The target was the ABM domain-containing protein.

Target sequence: MTAVQFVLIIHDVADYDAWKAVFDDAASLRRDAGELSYQVLCDDTDPNRVVHFSQWRSLAEARNFFESERLVEIRAHAGVESPAFLYLNQRASGDLRRSPTSLGVGAGRKQCAVEPGG

Starting minibinder sequence: SEREREIARLSKQRRKNDAHLRLVRSIRSLAREQLAELEDQDSPQAREYRQAISRSQQREREAEESQREVIRRLRELRS

A model of the two together, with the target as the first chain:
Amino acid sequence: MTAVQFVLIIHDVADYDAWKAVFDDAASLRRDAGELSYQVLCDDTDPNRVVHFSQWRSLAEARNFFESERLVEIRAHAGVESPAFLYLNQRASGDLRRSPTSLGVGAGRKQCAVEPGG
Amino acid sequence: SEREREIARLSKQRRKNDAHLRLVRSIRSLAREQLAELEDQDSPQAREYRQAISRSQQREREAEESQREVIRRLRELRS
Repeated sequence: MTAVQFVLIIHDVADYDAWKAVFDDAASLRRDAGELSYQVLCDDTDPNRVVHFSQWRSLAEARNFFESERLVEIRAHAGVESPAFLYLNQRASGDLRRSPTSLGVGAGRKQCAVEPGG
Repeated sequence: SEREREIARLSKQRRKNDAHLRLVRSIRSLAREQLAELEDQDSPQAREYRQAISRSQQREREAEESQREVIRRLRELRS
């Protein structure tokens, strides 16, 4: 079995929209380094307190990327304040929503699509 | 005062632009480094890295232009 591994980064950014644009520009760099998927979350009372929660092929690759001399230097030059890094192994997961239908075929259920929040 | 409020707003924008420029320049530098390490310069990876460099250059120019205007306006208000 392959371990499911995540990185959680909490940091303050100067401006979310400016940060997010650069974050998106760097997507191919993160993918090739080993990032598989991500969620970007913000504190509900401070939109500039940003959480980058991501799944990685391995924590070794994630450490190589985030702890590289280049990335450490970049964070220092950018003035990123007090970033917190957690390198995590998944121990459990679950889905507590009631399923509208488990079969799908012929059961037909229309769901309203909602655009992801900004 | 209205002048003091505008100075405060522009000073905040200046700090935001400074942070943004540092980040943009850092990502561009990383992308250039990774592009140089690729063996196949015609690969999809190489094309994506060049796109990241190009977008970062565009963002840098836009932020530099914004910063020049912010600095000019601050000099006017503080003269």

All structures and effects on binding described here were predicted by computation, and none was measured.

## Trial 1: position 34

Swapping Q to L at position 34, in the binder's first helix, gave a better predicted binder. Both side chains lay against target L29, so the partner stayed the same while the chemistry changed. A leucine probably suited that nonpolar neighbour better than the polar amide of glutamine did. The design with L34 became the baseline, the best design so far and the one on which the next swap was made.

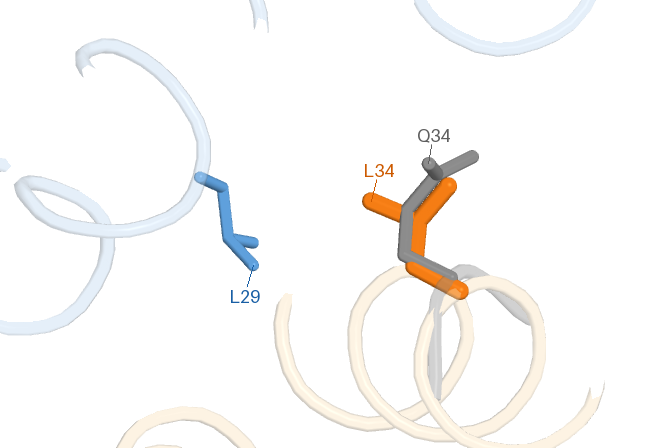
Q to L at position 34, with the old side chain in gray, the new one in orange and target L29 in blue. Here and below, any dashes link polar atoms that lie close in one sampled model; a bond that most other predictions lack is treated as absent in the text.

## Trial 2: position 23

With L to V at position 23, also in the first helix, the design was far less likely to bind, by the model. The leucine had reached target W19, V22 and A78, whereas the valine variant could not be placed reliably on the target. Valine is shorter and branches at the beta carbon, next to the backbone, so it may have fitted this site poorly or weakened the helix. The baseline kept L23.

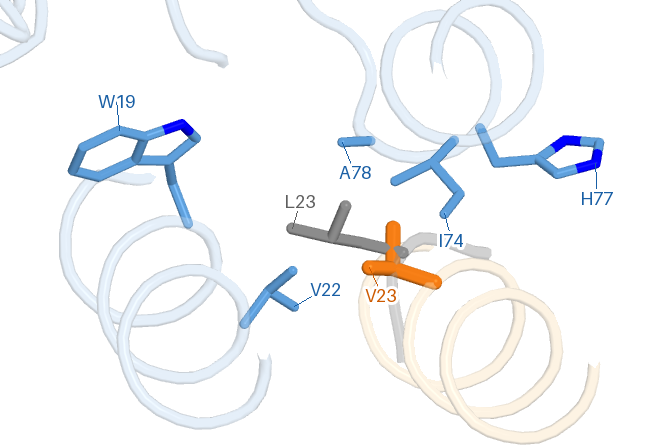
L to V at position 23, with target W19, V22, I74, H77 and A78.

## Trial 3: position 59

In the binder's second helix, R to W at position 59 produced a much poorer predicted binder. The arginine had rested against target A21 and D25 and formed a salt bridge with D25. A bulky, neutral indole cannot supply that charge pairing, which may account for the decline, although the model found no dependable arrangement in which to inspect it. The swap was dropped.

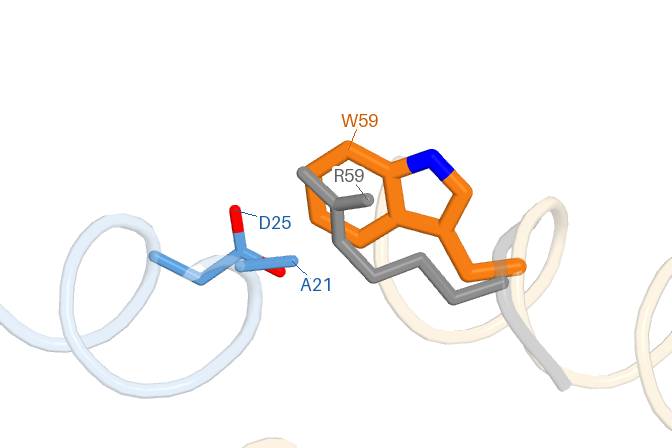
R to W at position 59, laid onto the earlier design's pose, with target A21 and D25.

## Trial 4: position 59

R to K at position 59 left the design about as likely to bind as the baseline, by the model. Lysine preserved the salt bridge to target D25 and the contact with A21, though not the close packing against D25. This suggested that a positive charge on a flexible side chain mattered more than the particular shape of arginine. With no clear gain, R59 stayed.

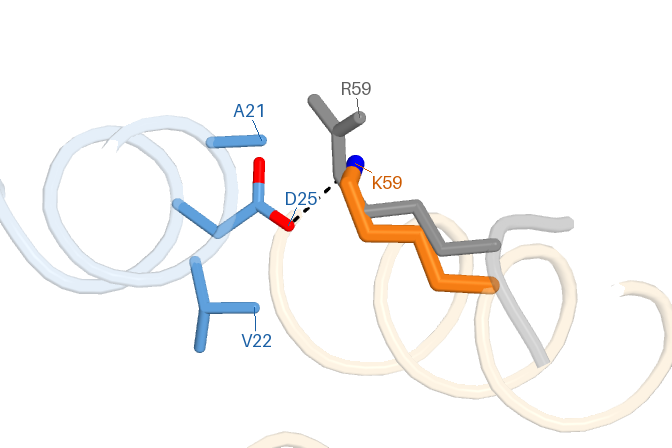
R to K at position 59, with target A21, V22 and D25.

## Trial 5: position 23

A far poorer predicted binder resulted from L to I at position 23. Isoleucine still met target V22 and A78 but no longer reached W19. Since leucine and isoleucine have the same size and similar hydrophobicity, shape was the likelier cause, and isoleucine shares the beta branch of the valine tried earlier. The baseline was unchanged.

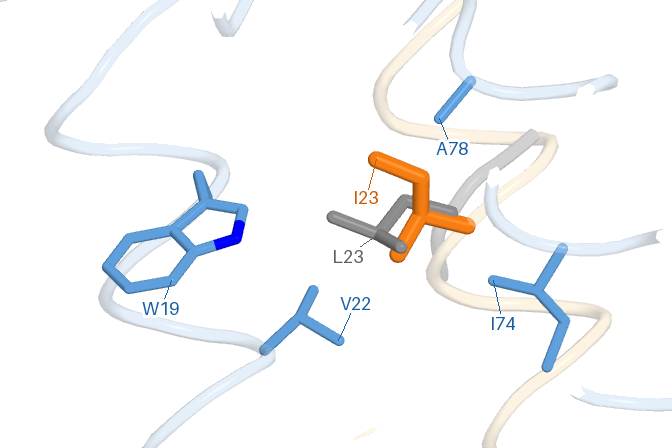
L to I at position 23, with target W19, V22, I74 and A78.

## Trial 6: position 23

Swapping L to E at position 23 made the design more likely to bind, by the model. Glutamate kept the contact with target V22 and exchanged W19 and A78 for V80. Nearby, binder R22 gave up its packing and backbone hydrogen bond with target H77 and met G79. Target I74 lost its contact with binder S26 and gained one with binder S29, while binder L30 reached target F65.

The contact with target W19 was therefore dispensable. Glutamate, like leucine, has no beta branch, and its methylene groups may have lain along the nonpolar surface with the charge left exposed. It formed no salt bridge that would explain the gain. E23 joined L34 in the baseline.

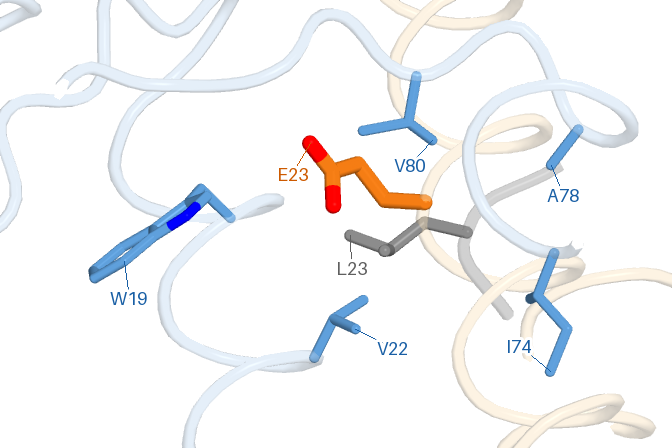
L to E at position 23, with target W19, V22, I74, A78 and V80.

## Trial 7: position 20

H to F at position 20, in the first helix, yielded a much poorer predicted binder. Phenylalanine retained the histidine's contact with target A18 and added V22. Elsewhere, however, binder K16, R22 and S29 lost their packing against target D15, G79 and I74, respectively. The larger, nonpolar ring may have been accommodated at the expense of the fit along the helix. H20 was retained.

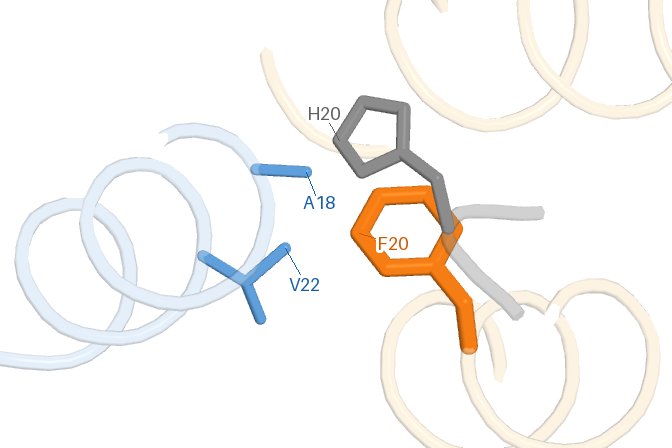
H to F at position 20, with target A18 and V22.

## Trial 8: position 56

By the model, S to Y at position 56, in the second helix, made binding far less likely. The serine had only grazed target D25, and the tyrosine variant had no reliable predicted placement. A large ring probably lacked room there, so a sparse contact need not signal space to fill. The baseline kept S56.

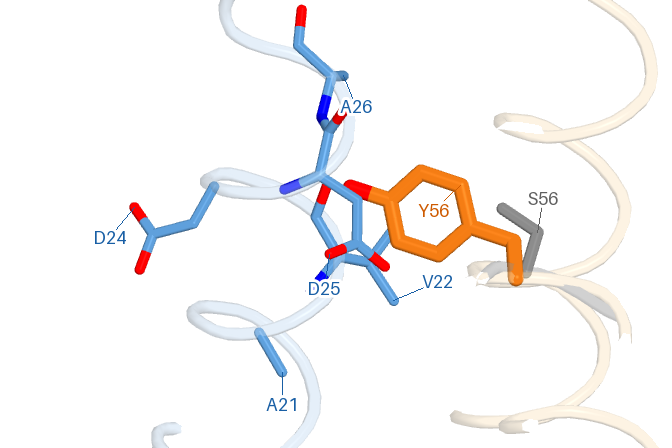
S to Y at position 56, laid onto the earlier design's pose, with target A21, V22, D24, D25 and A26.

## Trial 9: position 34

The design with L to D at position 34 was a far poorer predicted binder than the baseline. Aspartate still touched target L29, but placed a charge against a nonpolar side chain. Binder S29 and L30 lost target I74, L30 gained target R70, and binder R22 lost target G79. The order of leucine, then glutamine, then aspartate was consistent with a rising cost of shielding polar groups from water. L34 remained.

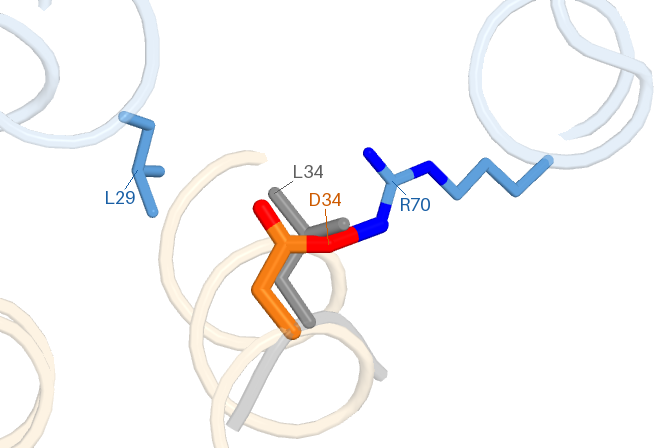
L to D at position 34, with target L29 and R70.

## Trial 10: position 20

After H to I at position 20, the design was much less likely to bind, by the model. Isoleucine contacted target A18, as histidine had, so the local contact did not explain the result. Farther along the helix, binder R22 lost target G79, and binder L30 traded target L71 and I74 for R70. Both nonpolar replacements had now fared badly, suggesting a role for histidine's polarity or compact ring. The swap was not kept.

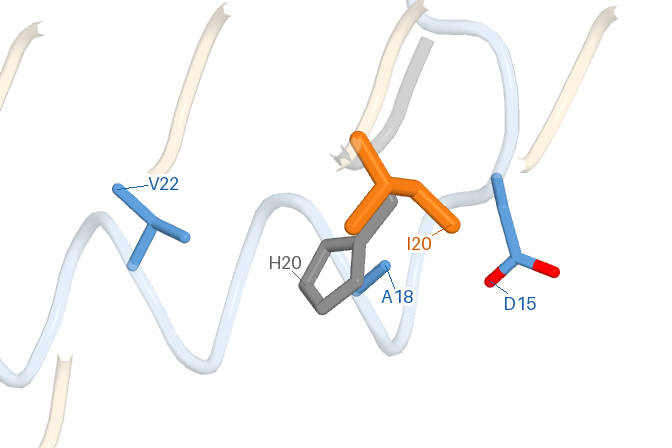
H to I at position 20, with target D15, A18 and V22.

## Trial 11: position 22

Swapping R to L at position 22, in the first helix, gave a poorer predicted binder. Arginine had extended to target A78 and G79, where a helix runs into a loop, whereas leucine settled on I74. The binder shifted, with its K16 moving from target D15 to D12 and V13 and its L30 losing target L71. The longer arginine may have helped hold the binder in register, and it stayed in the baseline.

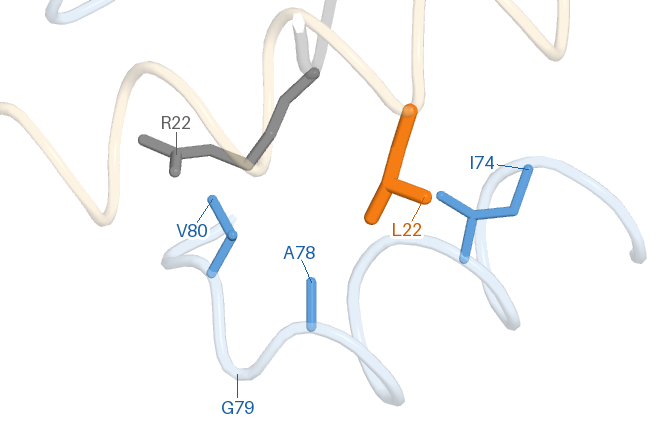
R to L at position 22, with target I74, A78, G79 and V80.

## Trial 12: position 59

R to Y at position 59 left the design far less likely to bind, by the model. Tyrosine lay against target A21, V22 and D25, but the salt bridge was gone. The binder also moved, and its R22 lost target A78 and G79. Together with the tryptophan and lysine results, this implied that aromatic packing could not replace a positive charge facing target D25. R59 was kept.

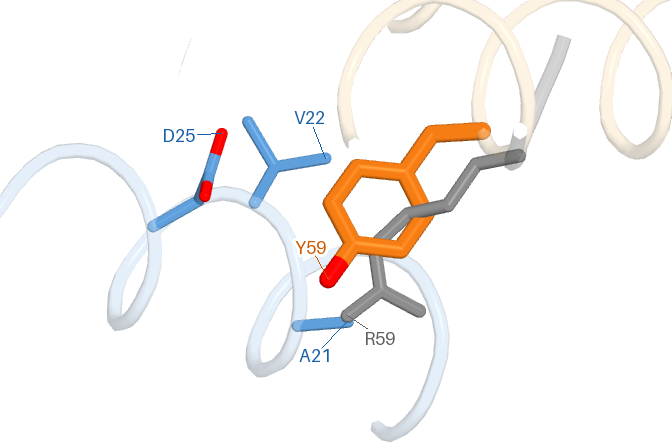
R to Y at position 59, with target A21, V22 and D25.

## Trial 13: position 27

A much poorer predicted binder came from I to N at position 27, in the first helix. Isoleucine had covered target V22 and A26, while asparagine touched L29 instead. In the shifted complex, binder K16, R22 and S29 no longer packed against target D15, G79 and I74, respectively. A polar amide was probably a poor match for this hydrophobic patch. The baseline retained I27.

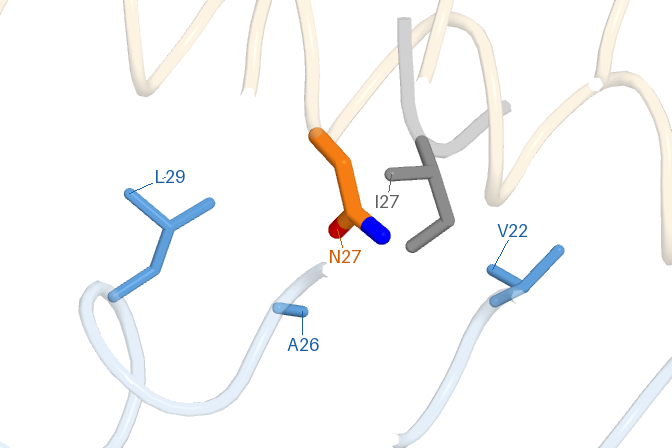
I to N at position 27, with target V22, A26 and L29.

## Trial 14: position 23

With E to T at position 23, binding became far less likely, by the model. Threonine kept target V22, exchanged V80 for A78 and formed a hydrogen bond to the A78 backbone. Meanwhile, binder R22 lost target A78 and G79, and binder K16 lost its packing against target D15. Like valine and isoleucine, threonine is beta-branched, and the new hydrogen bond apparently could not offset that shape. E23 stayed.

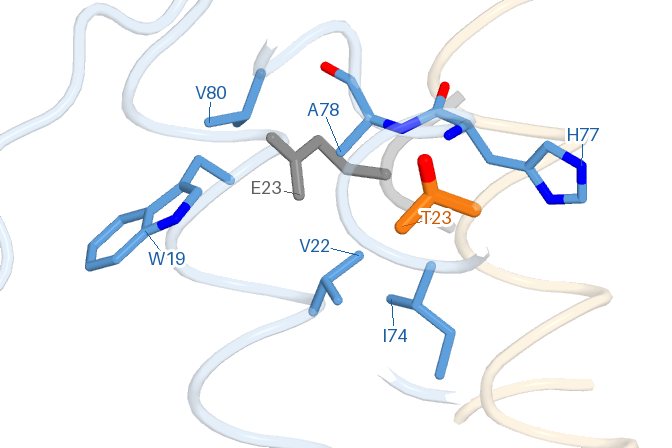
E to T at position 23, with target W19, V22, I74, H77, A78 and V80.

## Trial 15: position 49

In the second helix, Y to L at position 49 produced a far poorer predicted binder. Tyrosine had spanned target S28, L29 and D32 and made a hydrogen bond to D32. The model could not settle on a trustworthy complex for the variant. Leucine lacks both the broad ring and the hydroxyl, and this trial did not separate their contributions. Y49 was retained.

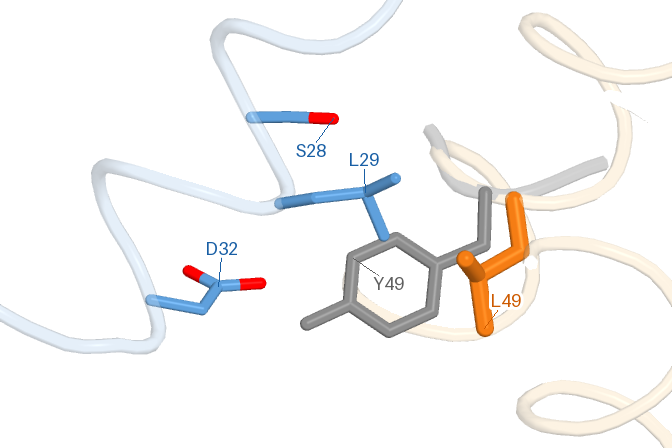
Y to L at position 49, with target S28, L29 and D32.

## Trial 16: position 26

S to V at position 26, in the first helix, yielded a better predicted binder. Serine had made only glancing contact with target I74, R75, A78 and V80, whereas valine sat against I74, R75 and V80. Binder R22 also gained target V80, and binder L30 exchanged target L71 for R70. Valine's methyl groups probably filled a small, largely nonpolar gap, so the apparent penalty for beta branching at position 23 did not hold throughout the helix. V26 entered the baseline.

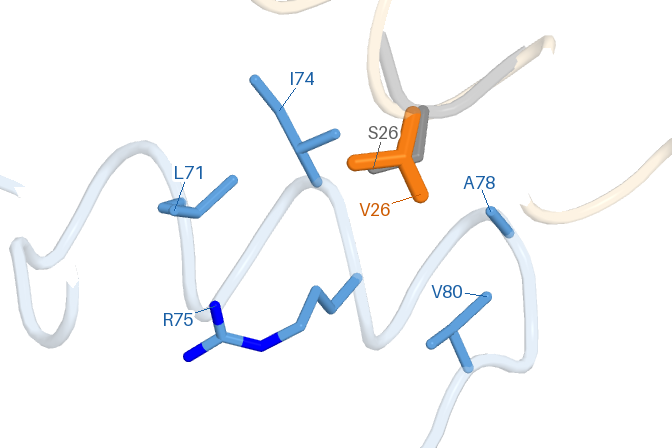
S to V at position 26, with target L71, I74, R75, A78 and V80.

## Trial 17: position 31

Swapping A to I at position 31, in the first helix, made the design much less likely to bind, by the model. Alanine had fitted closely against target L29, yet the larger isoleucine merely brushed D25 and L29. The binder changed position: its S29 gained a hydrogen bond to target R70, but its V26 lost target R75 and its R22 lost target V80. The extra bulk probably disrupted a close approach between helices. A31 remained.

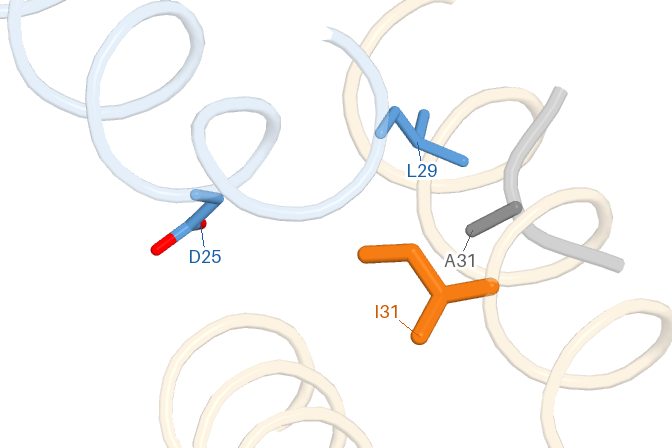
A to I at position 31, with target D25 and L29.

## Trial 18: position 27

The design with I to W at position 27 was about as good a predicted binder as the baseline. Tryptophan maintained the contacts with target V22 and A26 and extended to F65 and L71, but the wider reach brought no clear benefit. Set beside the asparagine result, this suggested that the site needed hydrophobic character and was tolerant of size. I27 was kept.

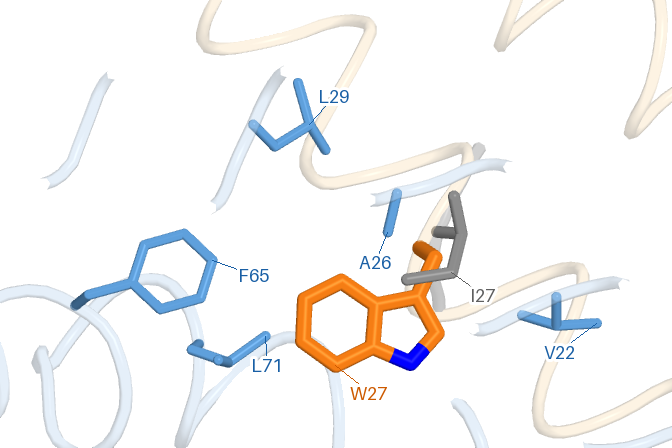
I to W at position 27, with target V22, A26, L29, F65 and L71.

## Final design

The best design combined Q to L at position 34, L to E at position 23 and S to V at position 26. It was a far better predicted binder than the starting design, and its interface was modelled with confidence.

Final sequence: SEREREIARLSKQRRKNDAHLREVRVIRSLARELLAELEDQDSPQAREYRQAISRSQQREREAEESQREVIRRLRELRS

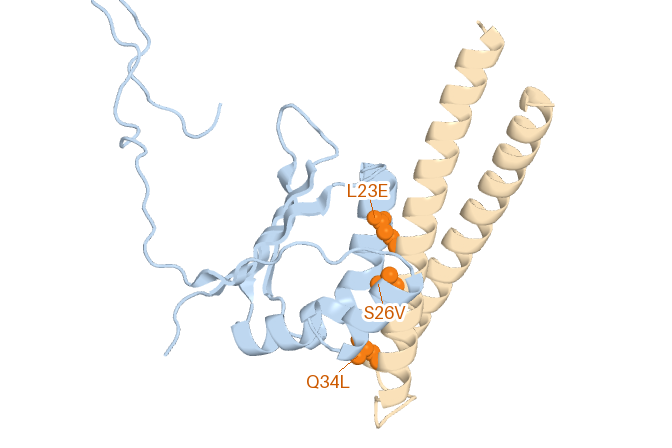
The whole final complex, with the target in pale blue, the binder in pale orange and the side chains that differ from the start as orange spheres.

## What the predictions favored

The predictions favored a first helix that laid nonpolar side chains across the target's hydrophobic surface. Binder V26 met target I74, R75 and V80, isoleucine or tryptophan at position 27 covered target V22 and A26, and a small A31 and a larger L34 shared target L29. Binder L30 spanned target L29, F65, R70 and I74, but was never varied. Earlier in the helix, the preferred residues were histidine at 20 against target A18, a long arginine at 22 reaching target A78 to V80, and a side chain without a beta branch at 23, where glutamate did best.

On the second helix, the model favored arginine or lysine at 59 opposite target D25, and tyrosine at 49 hydrogen-bonded to target D32. Further salt bridges, not tested by swaps, joined binder E33 and E37 to target R70, binder E48 to target R31, and binder R55 to target D25.

The changes to avoid, by these predictions, were phenylalanine or isoleucine at 20, leucine at 22, beta branching at 23, a small polar residue at 27, a negative charge at 34, large side chains at 31 or 56, leucine at 49, and an aromatic ring in place of the positive charge at 59.